Target, the OTU domain of the putative ubiquitin thioesterase otu1 from Schizosaccharomyces pombe: IALRVMPDDNSCLFRALSKPLGFSPYELREIVANQVLSNPDIYSTAILGKPSIEYASWIRKETSWGGYIELSILSSHFGVEICSVDVKTGRVDSYNPQPATGQRTYIVYSGIHYDLAALA

Starting nanobody (VHH), numbered sequentially along the chain: EVQLVESGGGVVQPGRSLRLSCAASGFTLRFYLMHWVRQAPGKGLEWIGNIISESMINYNPSLKSLVTISRDDSTNTLYLQMNSLRAEDTAIYYCARITQNFGGRTQEYWGKGTLVTVSS

Modelled complex:
């Protein structure tokens, strides 16, 4: 897996999850936005750093970076574990470690980009 | 308003097949983890399986050879195909949308169920 600056770098988290989950990056952004809007008591300004309505509009934009919040929402929503592997340290962060489906997928984090980890 | 309506239950002879339907309204079915669950008379709930996408369908190992989960996105309908039915398959069959959000709060939407009776 190689790090590189790409025209849609801001969607790299969503591209990494697209194949294993079976949704386009656009669909994944919409799922996140709709979860935030449907659960404003959970996804409060304290959690999001802005009101849920503003956050939903923001994450729908292709120029917006996905991160921790999106990984937490998507892993919980679909009942899968998402493991983020930091390529520099080897650190693994697990989102939803006891997934309802028992399924796990790995993505690779390089400090600025996410990619789907190659499976051997 | 989220609604799930199961249908297709009834009395069926052992060894026969039956297909159950779950009509969803108030949400787009394909974007949610969906479950089939059954409850035999006097017993607890037994998980049958779930579907995230056509590429990710999971089954209870004890039922795997007897059931198939599918969906039709154009009609917003979830299906459960059951084969080689036995008396112990007599149960109320439910479809459910069960999701867990960030922070561990669970949202559950259940249908009212459809009764399948396997009897000579």
């Amino acid at each position: 897996i190689a790090l590189r600056v790409m025209p849609d770098d801001n969607s790299c988290l969503f591209r990494a999850l697209s194949k294993p989950l079976g949704f386009s990056p656009y669909e994944l952004r919409e799922i996140v936005a709709n979860q935030v809007l449907s659960n404003p008591d959970i996804y409060s300004t304290a959690i999001l750093g802005k009101p849920s309505i503003e956050y939903a509009s923001w994450i729908r934009k292709e120029t917006s970076w996905g991160g921790y919040i999106e990984l937490s929402i998507l892993s919980s929503h679909f009942g899968v574990e998402i493991c983020s592997v930091d390529v520099k340290t080897g650190r693994v962060d697990s989102y939803n470690p006891q997934p309802a489906t028992g399924q796990r997928t790995y993505i690779v984090y390089s400090g600025i980009h996410y990619d789907l980890a190659a499976l051997a | 308003e989220v609604q799930l309506v199961e249908s297709g239950g009834g009395v069926v002879q052992p060894g026969r097949s039956l297909r159950l339907s779950c009509a969803a309204s108030g949400f787009t079915l394909r974007f949610y983890l969906m479950h089939w669950v059954r409850q035999a008379p006097g017993k607890g709930l037994e998980w049958i399986g779930n579907i995230i996408s056509e590429s990710m369908i999971n089954y209870n190992p004890s039922l795997k050879s007897l059931v198939t989960i599918s969906r039709d996105d154009s009609t917003n309908t979830l299906y459960l195909q059951m084969n080689s039915l036995r008396a112990e398959d007599t149960a109320i069959y439910y479809c459910a949308r069960i999701t867990q959000n960030f922070g561990g709060r669970t949202q559950e939407y259940w249908g009212k169920g459809t009764l399948v009776t396997v009897s000579s």

All structures and effects on binding described here are computed, not measured.

## Trial 1: N58I

Asn58, in the binder's CDR2, hydrogen-bonds to target Gln103. Replacing it with isoleucine leaves predicted binding about the same, and the starting design remains the parent sequence. Ile58 rests against Gln103, so nonpolar contact may compensate for the lost bond.

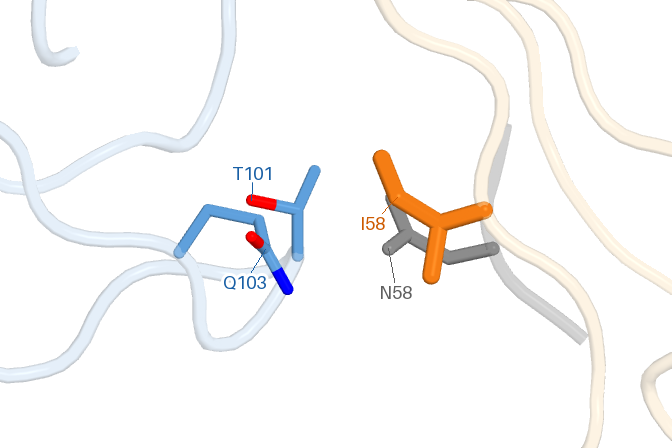
N58I beside target Thr101 and Gln103, with the old side chain in gray, the new one in orange and target residues in blue. Only one of the repeated predictions is pictured each time, with dashes for its possible hydrogen bonds; a bond that most other predictions lack is treated as absent in the text.

## Trial 2: Q100N

This edit shortens CDR3's Gln100, which only grazes target Ser76 and His77. It is computed to be favorable and enters the parent sequence. Asn100 makes the same marginal contacts, which leaves the gain unexplained.

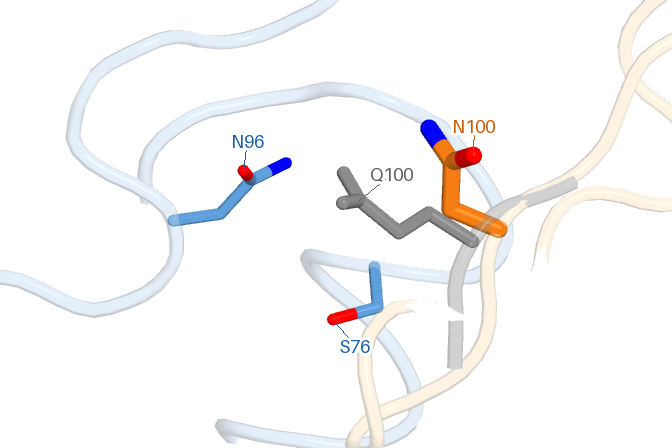
Q100N with target Ser76 and Asn96.

## Trial 3: I52V

Ile52 in CDR2 lies against target Phe78 and Thr101. Valine comes out ahead in the prediction and is kept. Val52 retains only Phe78, but binder Leu33 now reaches that ring too, and binder Ser53 meets target Phe23. The smaller side chain may let its neighbors settle closer.

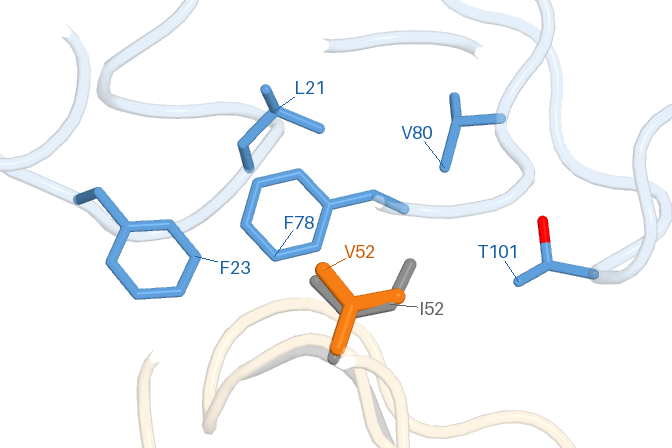
I52V among target Leu21, Phe23, Phe78, Val80 and Thr101.

## Trial 4: N101L and F102L

In the parent sequence's CDR3, Asn101 hydrogen-bonds to target Asn39 and touches Ile42, while Phe102 sits against target Tyr43 and Ser72. Changing both to leucine is predicted to strengthen binding, and both edits carry forward. Each leucine keeps its predecessor's partners, though the hydrogen bond goes. A nonpolar neighbor plausibly suits target Ile42, but this trial cannot divide the credit.

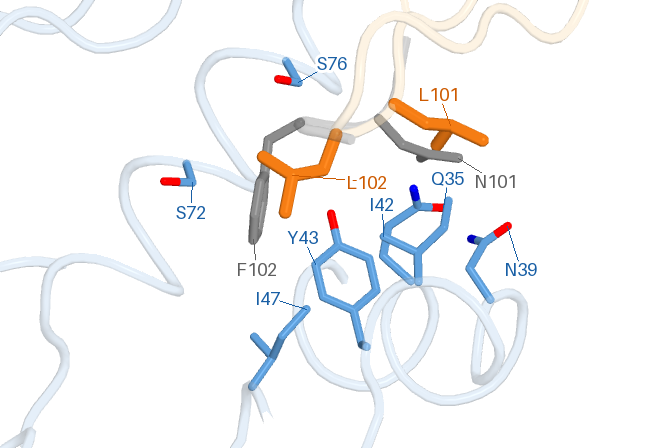
N101L and F102L facing target Asn39, Ile42, Tyr43 and Ser72.

## Trial 5: L101T and R105S

Binder Leu101 contacts target Asn39 and Ile42. Arg105, also in CDR3, leans on Ile42 and forms a salt bridge with target Asp41. Together the edits are expected to reduce affinity, and they are dropped. Thr101 holds only Ile42, and Ser105 scarcely reaches the target. Either the reduced packing or the missing charge pair could be responsible.

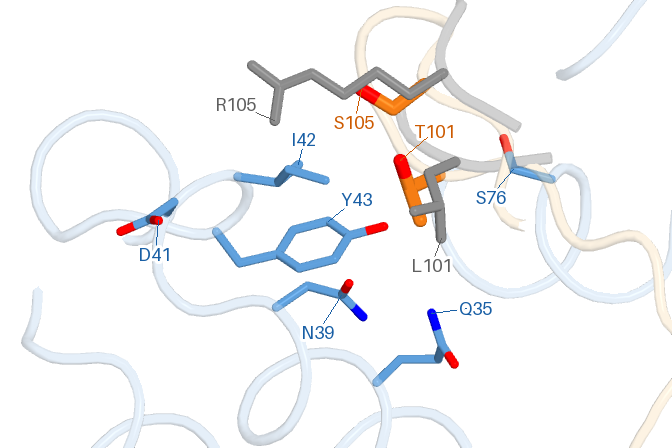
L101T and R105S near target Asn39, Asp41 and Ile42.

## Trial 6: Y32F and L102F

Tyr32 in CDR1 touches target His77, and binder Leu102 touches target Tyr43 and Ser72. With phenylalanine at both positions, the prediction is essentially level, so the parent sequence stands. Phe32 keeps His77, while Phe102 adds target Ile42, Ile47 and Ile73. Unless the edits offset each other, neither the tyrosine hydroxyl nor the wider contact at 102 matters much.

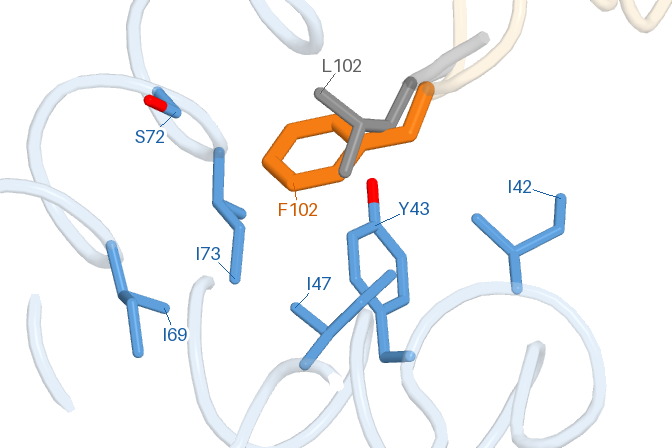
L102F with target Ile42, Tyr43, Ile47, Ser72 and Ile73.

## Trial 7: N58A

Binder Asn58 both touches and hydrogen-bonds to target Gln103. Trimming it to alanine is computed to be unfavorable, and asparagine stays. Ala58 hardly reaches Gln103, and binder Leu33 loses target Phe78. Since isoleucine is tolerated, this position seems to need enough bulk to meet Gln103 more than it needs a hydrogen bond.

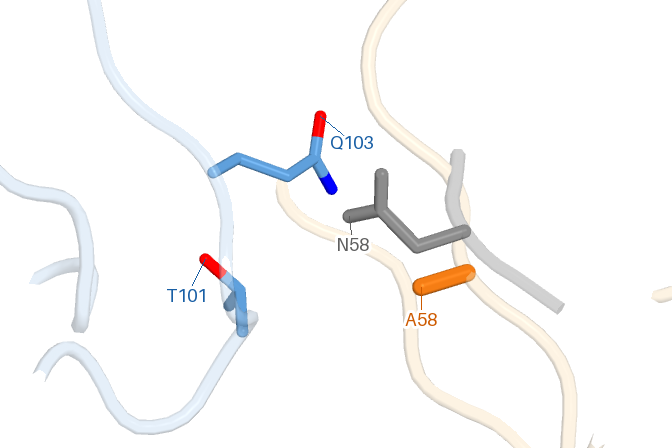
N58A opposite target Thr101 and Gln103.

## Trial 8: L101T

Binder Leu101, which spans target Asn39 and Ile42, now changes alone. Threonine comes out behind in the prediction and is set aside. It keeps Ile42 but loses Asn39, while binder Leu102 gains a backbone hydrogen bond to target Tyr43. The shorter, more polar side chain probably covers this patch less well.

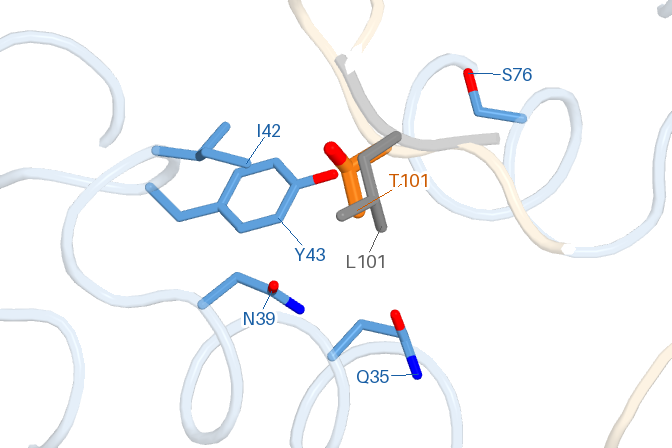
L101T alongside target Gln35, Asn39, Ile42 and Tyr43.

## Trial 9: S53Y

Ser53 in CDR2 hydrogen-bonds to the backbone of target Leu21 and touches Phe23. Tyrosine is predicted to weaken binding and is not adopted. Its ring meets target Leu21, Phe78 and Val80, but the hydrogen bond disappears. Binder Phe31 also loses target Glu27 and Ile31, and binder Met56 loses Val80. Despite new contacts elsewhere, the bulky ring appears to unsettle its surroundings.

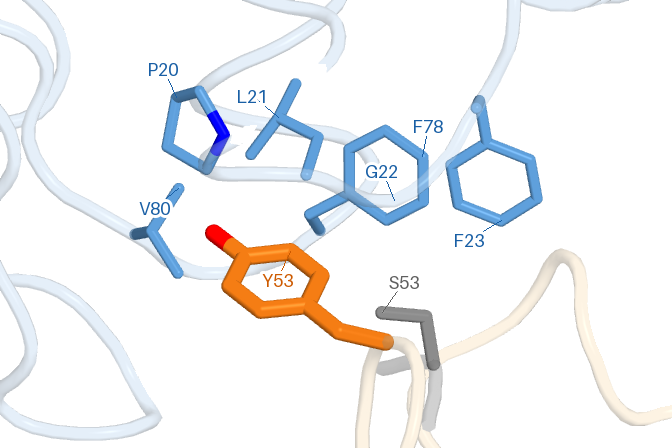
S53Y amid target Leu21, Phe23, Phe78 and Val80.

## Trial 10: M56Q

Met56 in CDR2 lies across target Val80 and Gln103. Glutamine is expected to reduce affinity sharply, so methionine remains. Gln56 keeps Gln103 but not Val80. The side chains are similar in length, which suggests that the cost comes from putting a polar amide where a nonpolar group fits.

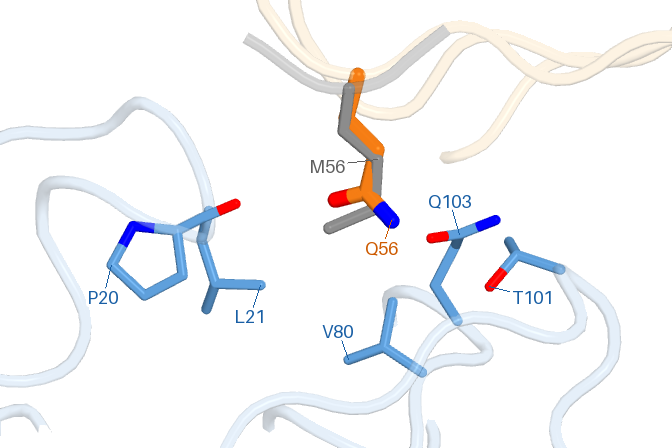
M56Q with target Pro20, Leu21, Val80 and Gln103.

## Trial 11: R30W and S55Y

Arg30 in CDR1 forms a salt bridge with target Glu27, while Ser55 in CDR2 just brushes target Lys19, Pro20 and Gly22. The double edit comes out far behind in the prediction and is discarded. Trp30 only skims target Phe23 and Glu27, and Tyr55 only skims Gly22. Trading a salt bridge for rings with little to rest on is a likely cause, though neither edit is isolated.

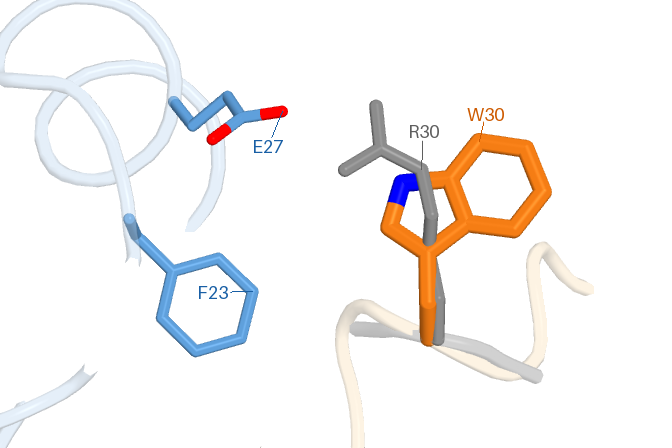
R30W next to target Phe23 and Glu27.

## Trial 12: L102I and R105S

Binder Leu102 contacts target Tyr43 and Ser72, and binder Arg105 engages target Asp41 and Ile42. The edits make no clear difference to computed binding, and neither is kept. Ile102 adds target Ile47, while Ser105 gives up the salt bridge. That bridge may be dispensable, or new packing may mask its loss.

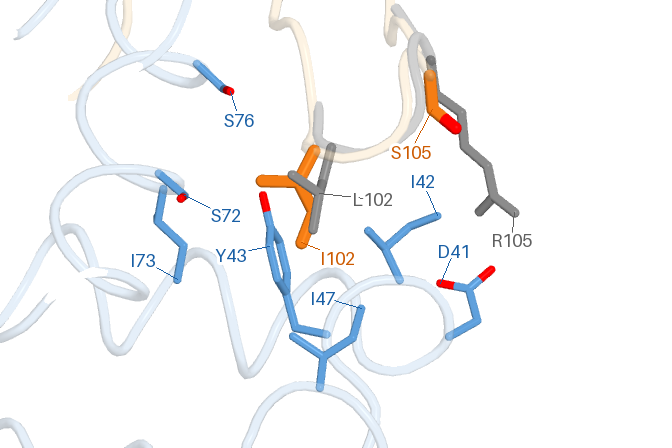
L102I and R105S with target Asp41, Ile42, Tyr43, Ile47 and Ser72.

## Trial 13: L102I

Binder Leu102, against target Tyr43 and Ser72, now becomes isoleucine on its own. Expected affinity is about the same, and the parent sequence is unchanged. Ile102 keeps both partners and adds target Ile42. With no benefit here to mask a loss, R105S probably costs little in trial 12.

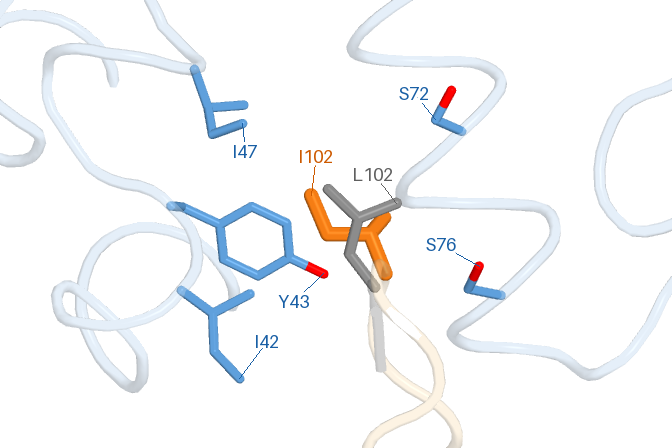
L102I beside target Ile42, Tyr43, Ile47 and Ser72.

## Trial 14: S55G

Binder Ser55 has only glancing contact with target Lys19, Pro20 and Gly22. Removing its side chain is computed to be neutral, and serine stays. Gly55 has no consistent target contact, suggesting that the serine contributes little.

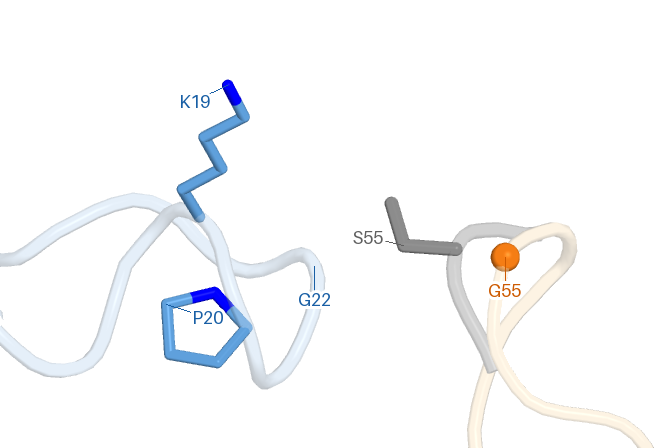
S55G near target Lys19, Pro20 and Gly22.

## Trial 15: F31R and L101T

Phe31 in CDR1 nestles against target Phe23, Glu27 and Ile31, and its backbone hydrogen-bonds to target His77. Binder Leu101 covers target Asn39 and Ile42. The pair is predicted to weaken binding and is dropped. Arg31 retains only Ile31 and the backbone bond, and Thr101 makes little contact. Because L101T is unfavorable alone, the effect of F31R remains uncertain.

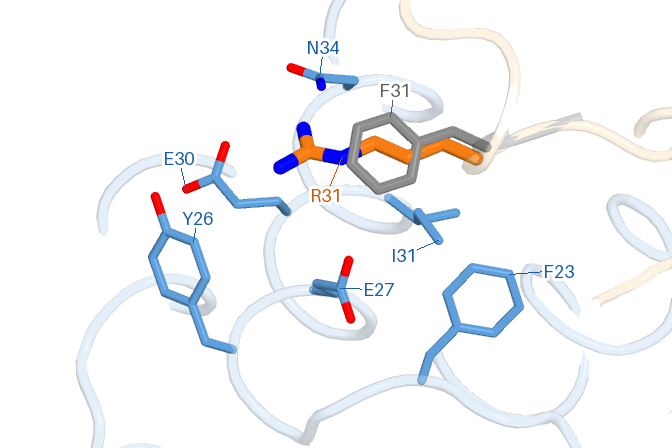
F31R facing target Phe23, Glu27 and Ile31.

## Trial 16: V52I and L101I

Binder Val52 touches target Phe78, and binder Leu101 touches target Asn39 and Ile42. Isoleucine at both positions is computed to be unfavorable and is not carried forward. Ile101 adds target Tyr43. Ile52 keeps Phe78, but binder Leu33 loses that ring and binder Met56 loses target Val80. Reversing trial 3 could account for the decline, so L101I cannot be judged separately.

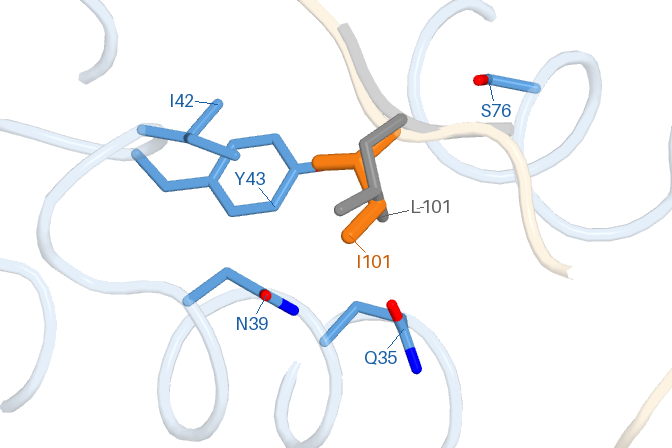
L101I with target Asn39, Ile42 and Tyr43.

## Trial 17: L33M

Leu33 in CDR1 bridges target Phe78 and Thr101. The prediction puts methionine behind, and leucine is retained. Met33 holds only Phe78, and binder Asn58 fits less closely against target Gln103. Leucine's branched shape may fill this space better than a flexible, unbranched chain.

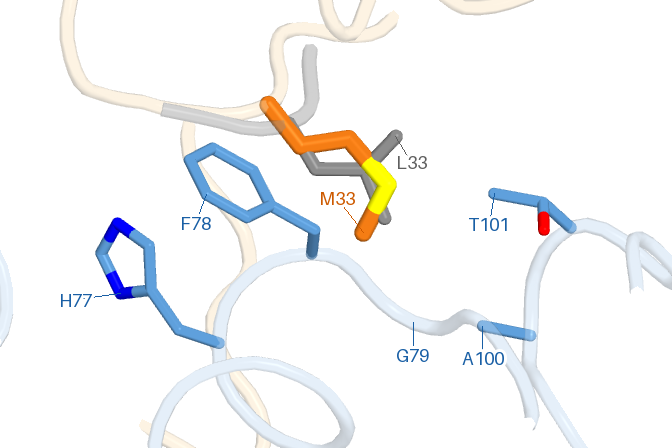
L33M among target His77, Phe78 and Thr101.

## Trial 18: R105K

Binder Arg105 pairs with target Asp41 and rests on Ile42. Lysine comes out even in the prediction, so the parent sequence keeps arginine. Lys105 touches Ile42 without forming the salt bridge, again suggesting that this charge pair adds little.

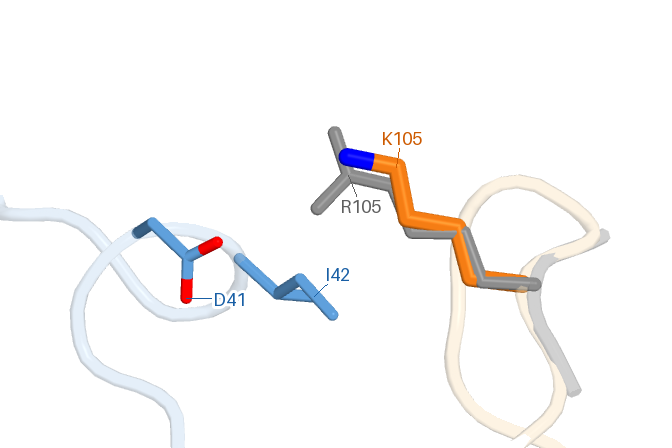
R105K beside target Asp41 and Ile42.

## Final design

The best sequence overall: EVQLVESGGGVVQPGRSLRLSCAASGFTLRFYLMHWVRQAPGKGLEWIGNIVSESMINYNPSLKSLVTISRDDSTNTLYLQMNSLRAEDTAIYYCARITNLLGGRTQEYWGKGTLVTVSS

It carries I52V, Q100N, N101L and F102L and comes out far ahead of the starting design in the prediction. Confidence in its modelled interface is moderate.

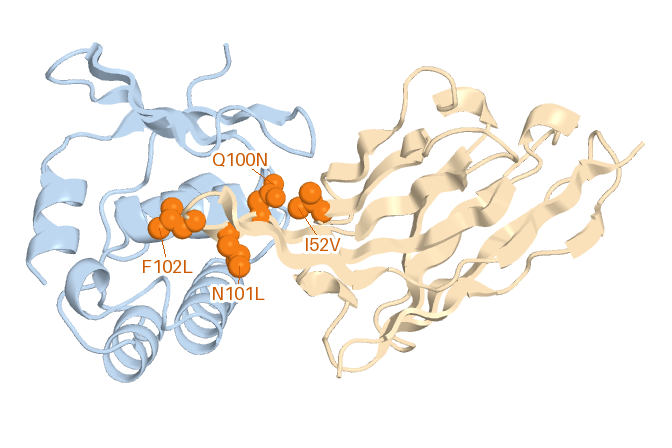
The final complex, with the target in pale blue, the binder in pale orange and side chains that differ from the start as orange spheres.

## What this target wants from a binder

The predictions favor closely fitted nonpolar side chains around target Phe78 and Val80, supplied by binder Leu33, Val52 and Met56. Methionine at 33 and isoleucine at 52 do less well, and polar glutamine at 56 carries a large computed penalty. Nearby, binder position 53 favors a small hydrogen-bonding serine over tyrosine. Position 58 appears to need enough reach to meet target Gln103, which asparagine and isoleucine have and alanine lacks.

In CDR3, the predictions favor leucine over threonine at 101, against target Asn39 and Ile42. They also favor asparagine over glutamine at 100, for no evident structural reason. Position 102 seems to accept leucine, isoleucine or phenylalanine, and extra contacts there bring no clear gain. The salt bridge from binder Arg105 looks optional, as does the side chain of Ser55 in CDR2.

In CDR1, the favored designs keep Arg30 paired with target Glu27, Phe31 against target Phe23 and Ile31, and an aromatic residue at 32 against target His77, although none of these positions is tested alone. The predictions argue strongly against placing large aromatics at 30 and 55 together, where they find little target surface to cover.